Interviewer: The target is a flavin reductase family protein from the TACK group: MLQGPNKVKVSLPPKLEFHFPCPIVLVTCGDIKRNNIIAIGAISHACIDPPMLGIAIGHARHSYKIIAASDGFVVNVPRGNQVKIVDFCGNFSGKNLDKFAACKLTAARSQKVSAPQILEFPINIECAMRERLNLGSHDFFFGEIVAIHVDESILDKSGKIDKTKLDPMTAFKESYWSLGEPLLSFGSTKSL

The starting design is a 63-residue minibinder: SILAQLLAALKSDDEDDGFSFLEWFFPDPEERKAYRKERKKELVEWAFRDIHPDDPEIKKYLQ

Folding the sequences together gives this model.
């Protein structure tokens, strides 16, 4: 137990228990004929130039061998009303189950990578495989963003993503959460 | 058939794919199995939401 003035702390075991909220996406892998969908919370922006994302995949996952042997993967960003699809994909193996069919989803061809994209999701990010780190139970895969597709329905008149039409969600403490109200715009304290 | 795949998935203990997300929240395999048991039934029922309740294949596996 660590203590200081006005604070009392308790030590917890050094285990990963998602002590903070994380993004939640569906990653598609393989190709249009043989593919899988996996729910991923261990995703991060990794680099601005070149633009890169990183995902952690456990060695025991059916998708691990598929992704490790592939030219890339697709990150499909859900809206809140797609939460049951996300939960389904995170609870069932795709080893002997066609998750596109089970969730009534359409596998659309990607432009730059072999992995399909989920047509019904508002944002699809094609990632070309660039690097891999062997960590332990998981590898961390770094993919360069080579194409981004966005539903017209979430764009404003100027062709930019309208943040009021996104309904992003996060995973935290065994639940999926929508975002609440904005707390503060970047740089607002500068005017005080 | 997708119906047969879903019903088989309901009975499977296999979590070697598709459960990467749950592994992060439930690192203990036995806790994961316990959590999944009720959730898998609910999710299969959701996947079949538009199928007639008297379908013989559904009745057979839900007895």
């Amino acid at each position: 137990m660590l203590q200081g003035p006005n604070k009392v702390k308790v030590s917890l075991p050094p285990k990963l228990e998602f002590h903070f909220p994380c993004p939640i996406v569906l990653v598609t892998c393989g190709d249009i004929k043989r593919n899988n969908i996996i729910a991923i919370g261990a995703i991060s922006h990794a680099c601005i130039d070149p633009p890169m994302l990183g995902i952690a995949i456990g060695h025991a996952r059916h998708s691990y061998k598929i992704i490790a042997a592939s030219d890339g993967f697709v990150v499909n960003v859900p809206r809140g009303n797609q939460v049951k699809i996300v939960d389904f994909c995170g609870n069932f193996s795709g080893k002997n189950l066609d998750k596109f069919a089970a969730c009534k989803l359409t596998a659309a061809r990607s432009q730059k990578v072999s992995a399909p994209q989920i047509l019904e999701f508002p944002i699809n990010i094609e990632c070309a495989m660039r690097e891999r780190l062997n960590l332990g139970s998981h590898d961390f895969f770094f993919g360069e963003i080579v194409a981004i597709h966005v539903d017209e329905s979430i764009l404003d008149k100027s062709g930019k993503i309208d943040k009021t039409k996104l309904d992003p969600m996060t995973a935290f403490k065994e639940s999926y959460w929508s975002l609440g109200e904005p707390l503060l715009s970047f740089g607002s304290t500068k005017s005080l | 058939s997708i119906l047969a795949q879903l019903l088989a998935a309901l009975k499977s203990d296999d979590e070697d794919d598709g459960f990467s997300f749950l592994e992060w929240f439930f690192p203990d395999p036995e806790e994961r199995k316990a959590y999944r048991k009720e959730r898998k039934k609910e999710l299969v029922e959701w996947a079949f939401r538009d199928i007639h309740p008297d379908d013989p294949e559904i009745k057979k596996y839900l007895q």

How does it sit?

Designer: Its first and third helices cover the target's Phe88 and Phe92. The loop after the first helix meets the target's Arg61 and Lys95, and the second helix reaches target Leu16 and Phe18. All structures and binding outcomes here come from computation, not measurement.

Interviewer: What does the first trial, K40L, do?

Designer: It is expected to help, and becomes the current lead. In the third helix, leucine keeps lysine's contact with target Phe92 and adds target Asn91. A compact hydrophobic side chain may fit there more snugly.

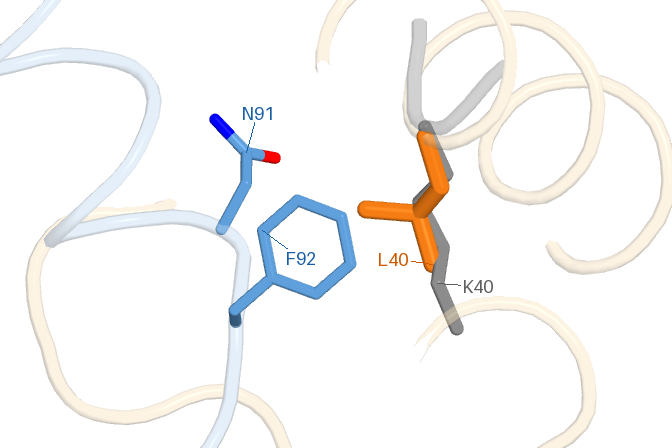
K40L beside target Asn91 and Phe92, with the old side chain gray, the new one orange and target residues blue. Each close-up shows one of several predicted models, with close polar atoms joined by dashes; some don't hold up in repeat predictions, and the text doesn't count them.

Interviewer: And S20D+L40R+L43N?

Designer: Predicted binding is reduced. The binder's Asp20, in the second helix, gains a salt bridge to target Arg61. Its Arg40 and Asn43 trade some leucine packing for hydrogen bonds to the target's Asn91 backbone and Asp87, respectively. Its Ile51 and His52 also lose contacts, which may offset those gains.

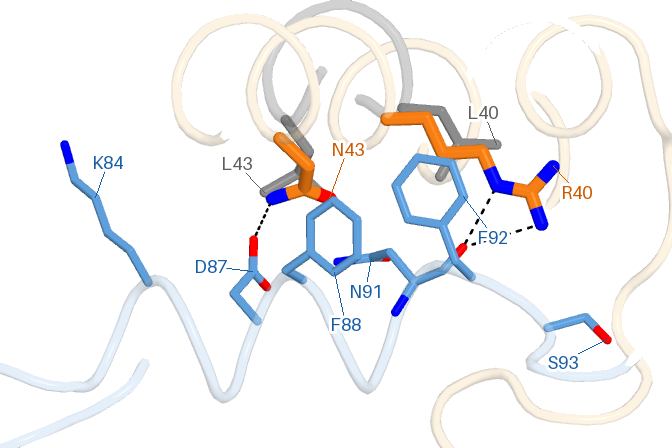
L43N and L40R near target Asp87, Asn91 and Phe92.

Interviewer: What about D16P+S20D+F25L?

Designer: This ranks higher and takes over as the current lead. Binder Pro16 gives up a salt bridge to target Arg61 but still touches target Asn91. Binder Asp20 only grazes that arginine, and Leu25 meets target Glu174 as phenylalanine did. Proline may stiffen the loop, but no mutation can be credited individually.

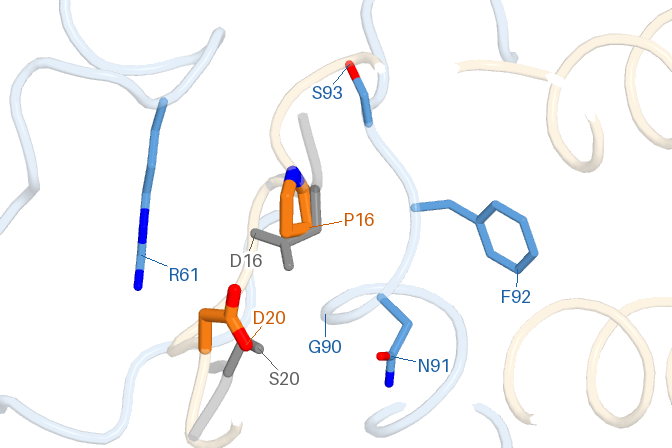
D16P and S20D near target Arg61 and Asn91.

Interviewer: L40R by itself?

Designer: The design ranks far lower. Arginine keeps target Phe92 and hydrogen-bonds to the target's Asn91 backbone, while binder Arg36 loses its own bond there. The arginines may compete in this setting.

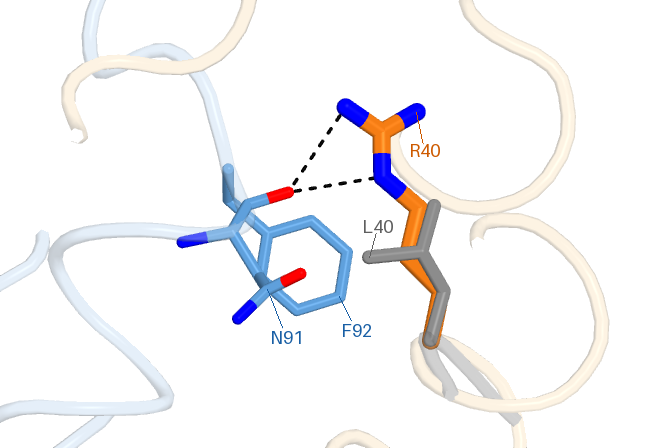
L40R beside target Asn91 and Phe92.

Interviewer: How does A9G+D14K+R36K fare?

Designer: It is much less likely to bind, by the model, and has no reliable pose. In the current lead, Ala9 touches target Phe92, Asp14 lies near target Lys95, and Arg36 bonds to target Asn91. Glycine could loosen the first helix, and Lys14 could bring charge repulsion.

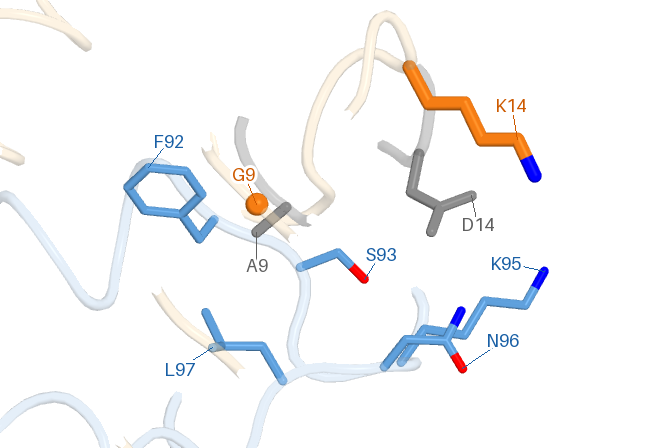
D14K and A9G, overlaid on the earlier design's pose, near target Phe92 and Lys95.

Interviewer: L43N alone?

Designer: Predicted binding drops sharply. Leucine in the third helix lies against target Asp87, Phe88, Asn91 and Phe92, while asparagine keeps only Phe92. It apparently sheds hydrophobic contact with no hydrogen bond in return.

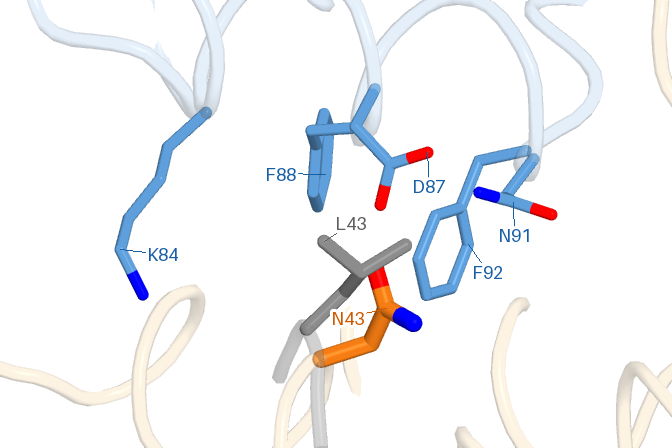
L43N near target Asp87, Phe88, Asn91 and Phe92.

Interviewer: What happens with I2R+E15N+L25K?

Designer: It is expected to hurt badly, and no dependable pose emerges. The original side chains touch target Ala101, Ala60 and Glu174, respectively. Two hydrophobic residues turn positive, but the cause is unresolved.

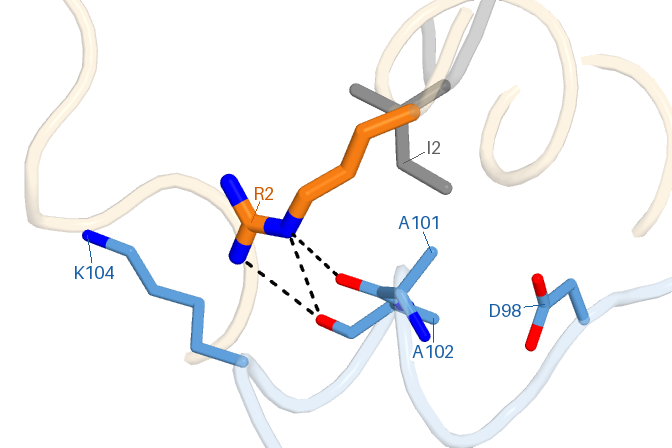
I2R near target Asp98, Ala101, Ala102 and Lys104.

Interviewer: And L40F?

Designer: That ranks much lower. Phenylalanine makes no lasting target contact, where leucine meets Asn91 and Phe92. Its rigid ring probably fits poorly, so hydrophobicity alone seems insufficient.

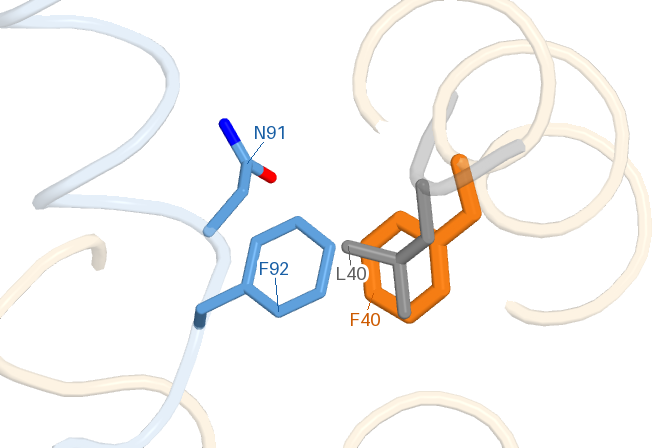
L40F beside target Asn91 and Phe92.

Interviewer: What of W24Y?

Designer: Predicted binding is essentially unchanged. Tryptophan in the second helix covers target Leu16, Glu17, Phe18 and Cys22, and tyrosine retains just Leu16. The wider coverage appears dispensable.

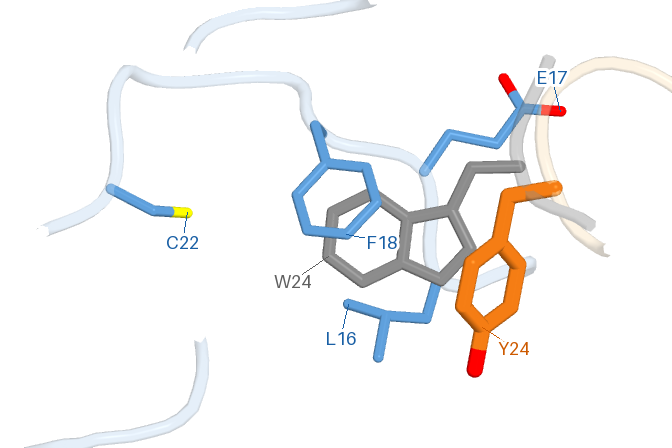
W24Y beside target Leu16, Glu17, Phe18 and Cys22.

Interviewer: F19D+L43A+H52F?

Designer: The model finds binding far less likely. In the binder's loop, Asp19 loses phenylalanine's packing on target Ile40 and Gly41 and its backbone bond to target Ala39. Binder Ala43 no longer reaches target Asp87 or Asn91, and Phe52 lacks histidine's bonds to the target's Ala101 and Ala102 backbone. Any of these losses could matter.

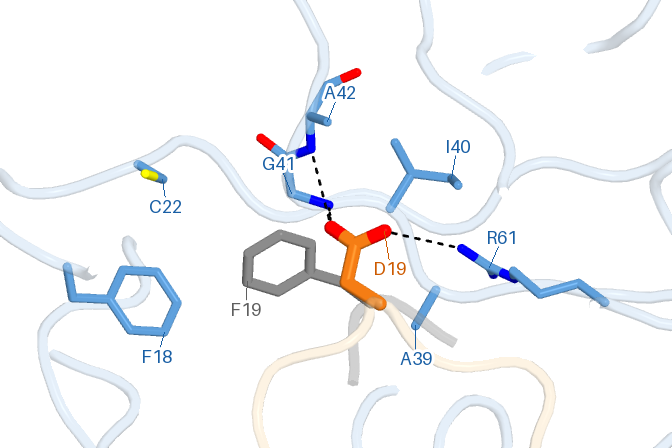
F19D near target Ala39, Ile40, Gly41 and Arg61.

Interviewer: How about D17V+R36L+L43F?

Designer: Predicted binding falls steeply, with no trustworthy pose. Binder Asp17 normally hydrogen-bonds to target Asn36 and the backbone of His62 and Gly94, and pairs with target Lys99. Valine's side chain can do none of that, though the binder's two changes beside target Asn91 may contribute too.

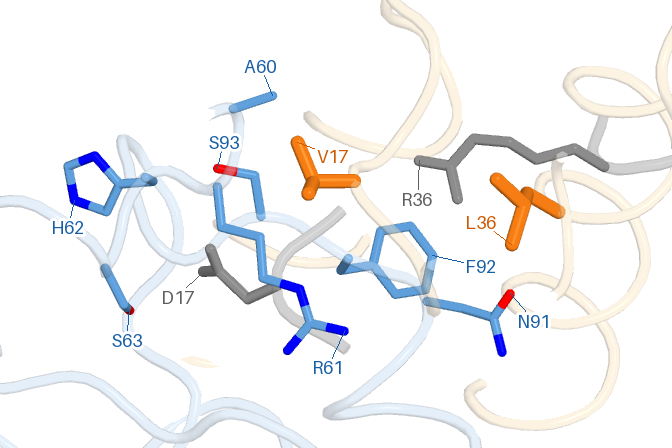
D17V and R36L, overlaid on the earlier design's pose, near target His62, Asn91 and Phe92.

Interviewer: And D17N+W24K+W46T?

Designer: It ranks far lower, again without a settled pose. Binder Asn17 lacks the charge to pair with target Lys99, and Lys24 replaces the ring beside target Leu16. Binder Thr46 is probably too small to cover target Lys84, Ile85 and Phe88 as tryptophan does. Their effects cannot be separated.

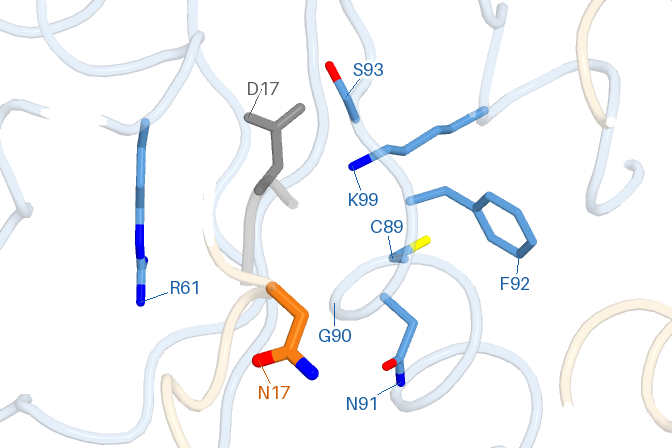
D17N, overlaid on the earlier design's pose, near target Phe92, Ser93 and Lys99.

Interviewer: What does W24H do?

Designer: It ranks about level with the current lead. Histidine touches only target Glu17, again suggesting that a smaller ring suffices.

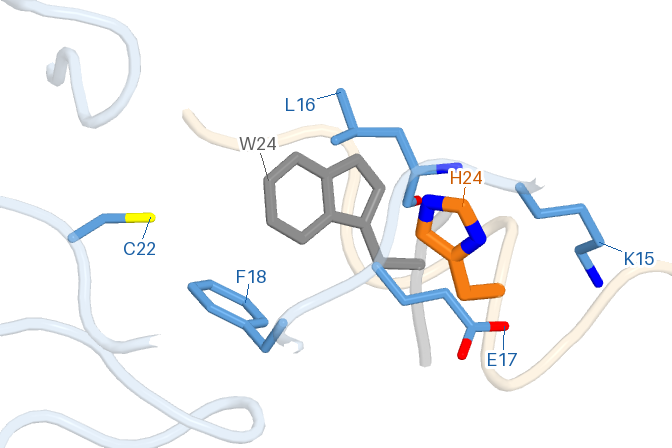
W24H near target Leu16, Glu17 and Phe18.

Interviewer: G18E+L25F+L43F?

Designer: This is expected to hurt greatly, and the pose is uncertain. The backbone of binder Gly18 bonds to target Arg61 and Gly90, perhaps in a shape glutamate cannot adopt. Binder Phe43 might crowd target Phe88 and Phe92, while Phe25 restores the starting residue.

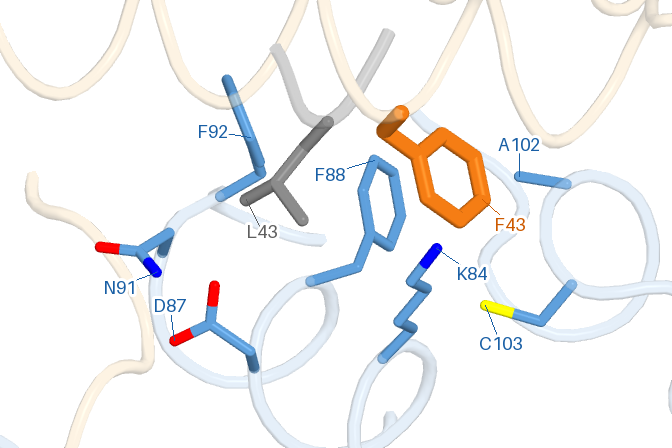
L43F near target Asp87, Phe88, Asn91 and Phe92.

Interviewer: And W24R+L25F+L43N?

Designer: Predicted binding is strongly reduced. Binder Arg24 bonds to the target's Leu16 backbone, and Phe25 keeps target Glu174. Binder Asn43 touches target Phe88 and Phe92 without hydrogen bonding, a plausible cause given its result alone.

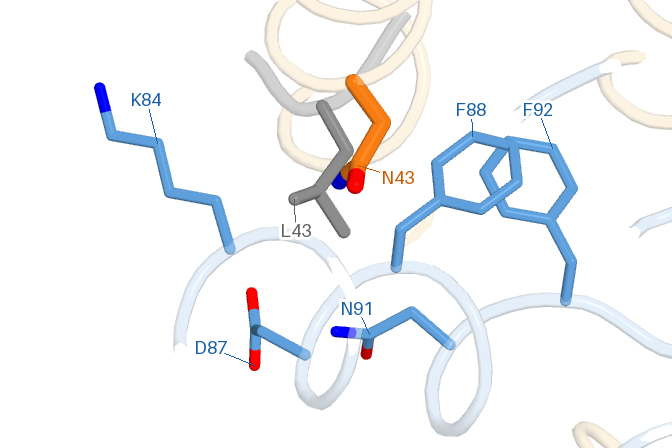
L43N beside target Asp87, Phe88, Asn91 and Phe92.

Interviewer: What about R36K?

Designer: Binding becomes much less likely, by the model. Lysine keeps the charge in the third helix but loses the bond to the target's Asn91 backbone. Arginine's reach and hydrogen-bonding geometry seem to matter.

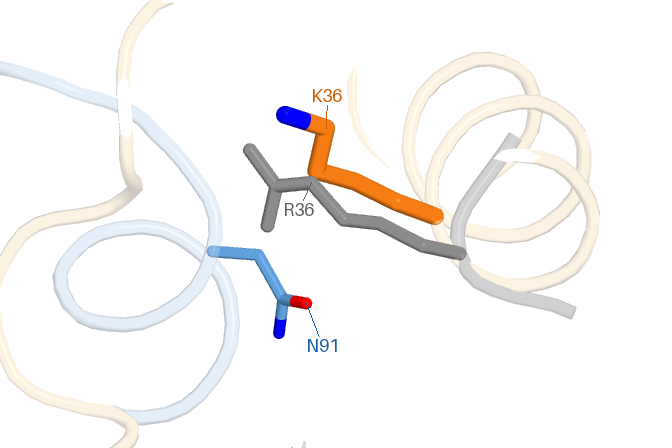
R36K near target Asn91.

Interviewer: A9S+L40I+W46M?

Designer: That ranks lower. Binder Ser9 still touches target Phe92, but Ile40 loses target Asn91 and Met46 loses target Ile85. Thinner packing may outweigh a new salt bridge from binder Asp50 to target Lys84.

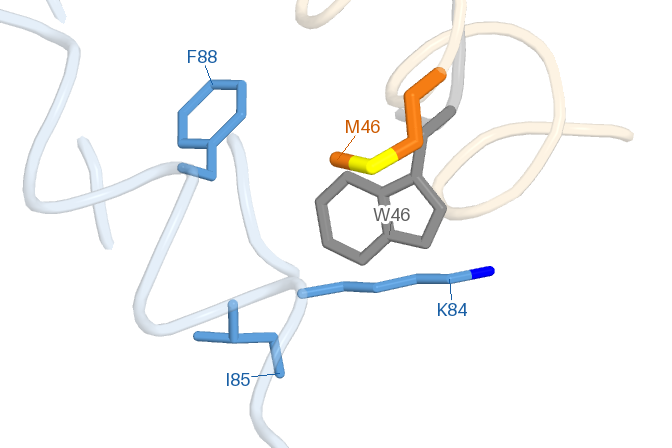
W46M beside target Lys84, Ile85 and Phe88.

Interviewer: How does L40R+L43N+D50E come out?

Designer: Predicted binding is improved, making it the current lead. Binder Arg40 bonds to the target's Asn91 backbone in place of Arg36. Binder Asn43 now hydrogen-bonds to both target Asp87 and Asn91 while touching Phe88 and Phe92. Binder Glu50, like the aspartate, has no stable target contact.

L40R and L43N each rank far lower alone, so they may cooperate. Yet the pair also ranks lower in the second trial, which lacks D16P, F25L and D50E. Context seems to matter, and the contacts do not fully explain how.

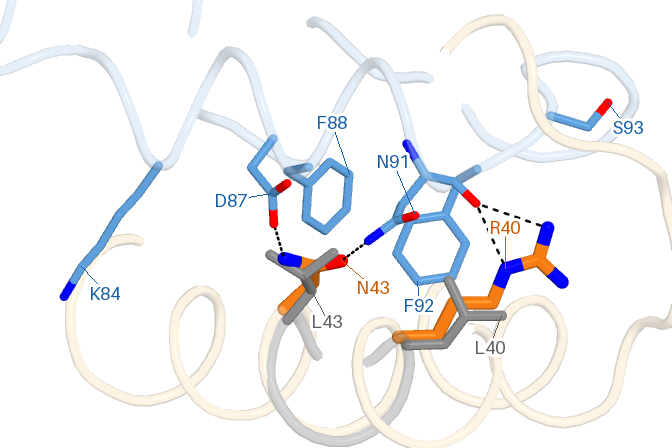
L43N and L40R near target Asp87, Phe88, Asn91 and Phe92.

Interviewer: Which design is best overall?

Designer: That one, which ranks far above the start and has a confidently modelled interface. It carries D16P+S20D+F25L+K40R+L43N+D50E: SILAQLLAALKSDDEPDGFDFLEWLFPDPEERKAYRKERRKENVEWAFREIHPDDPEIKKYLQ

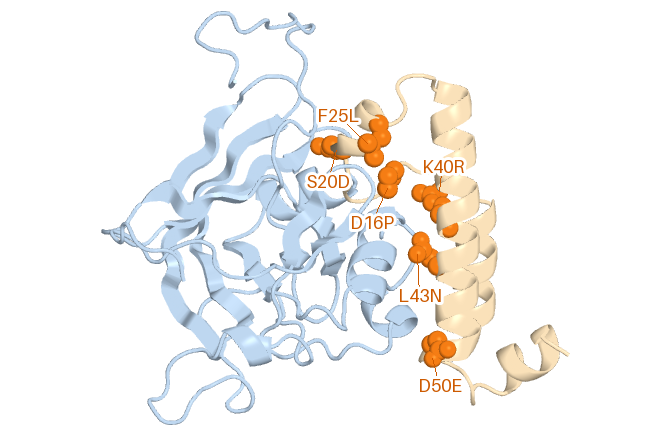
The final complex, with the target pale blue, the binder pale orange and side chains that differ from the start as orange spheres.

Interviewer: What does this target want from a binder?

Designer: The predictions favor covering the target's Phe88 and Phe92 while hydrogen-bonding to its Asp87 and Asn91. At binder positions 40 and 43, two leucines serve with Arg36 alongside, and arginine with asparagine ranks higher in the final context. Binder Leu6, Ala9, Val44 and Trp46 supply the surrounding hydrophobic packing.

They also favor keeping the binder's Asp17 for its polar network, Gly18 and Phe19 in the same loop, and His52 for backbone bonds, though these are only changed in combinations. Binder position 24 tolerates smaller aromatic rings. The changes to avoid in the binder are phenylalanine at 40, lysine at 36, and swapping just one of the two leucines for its polar replacement.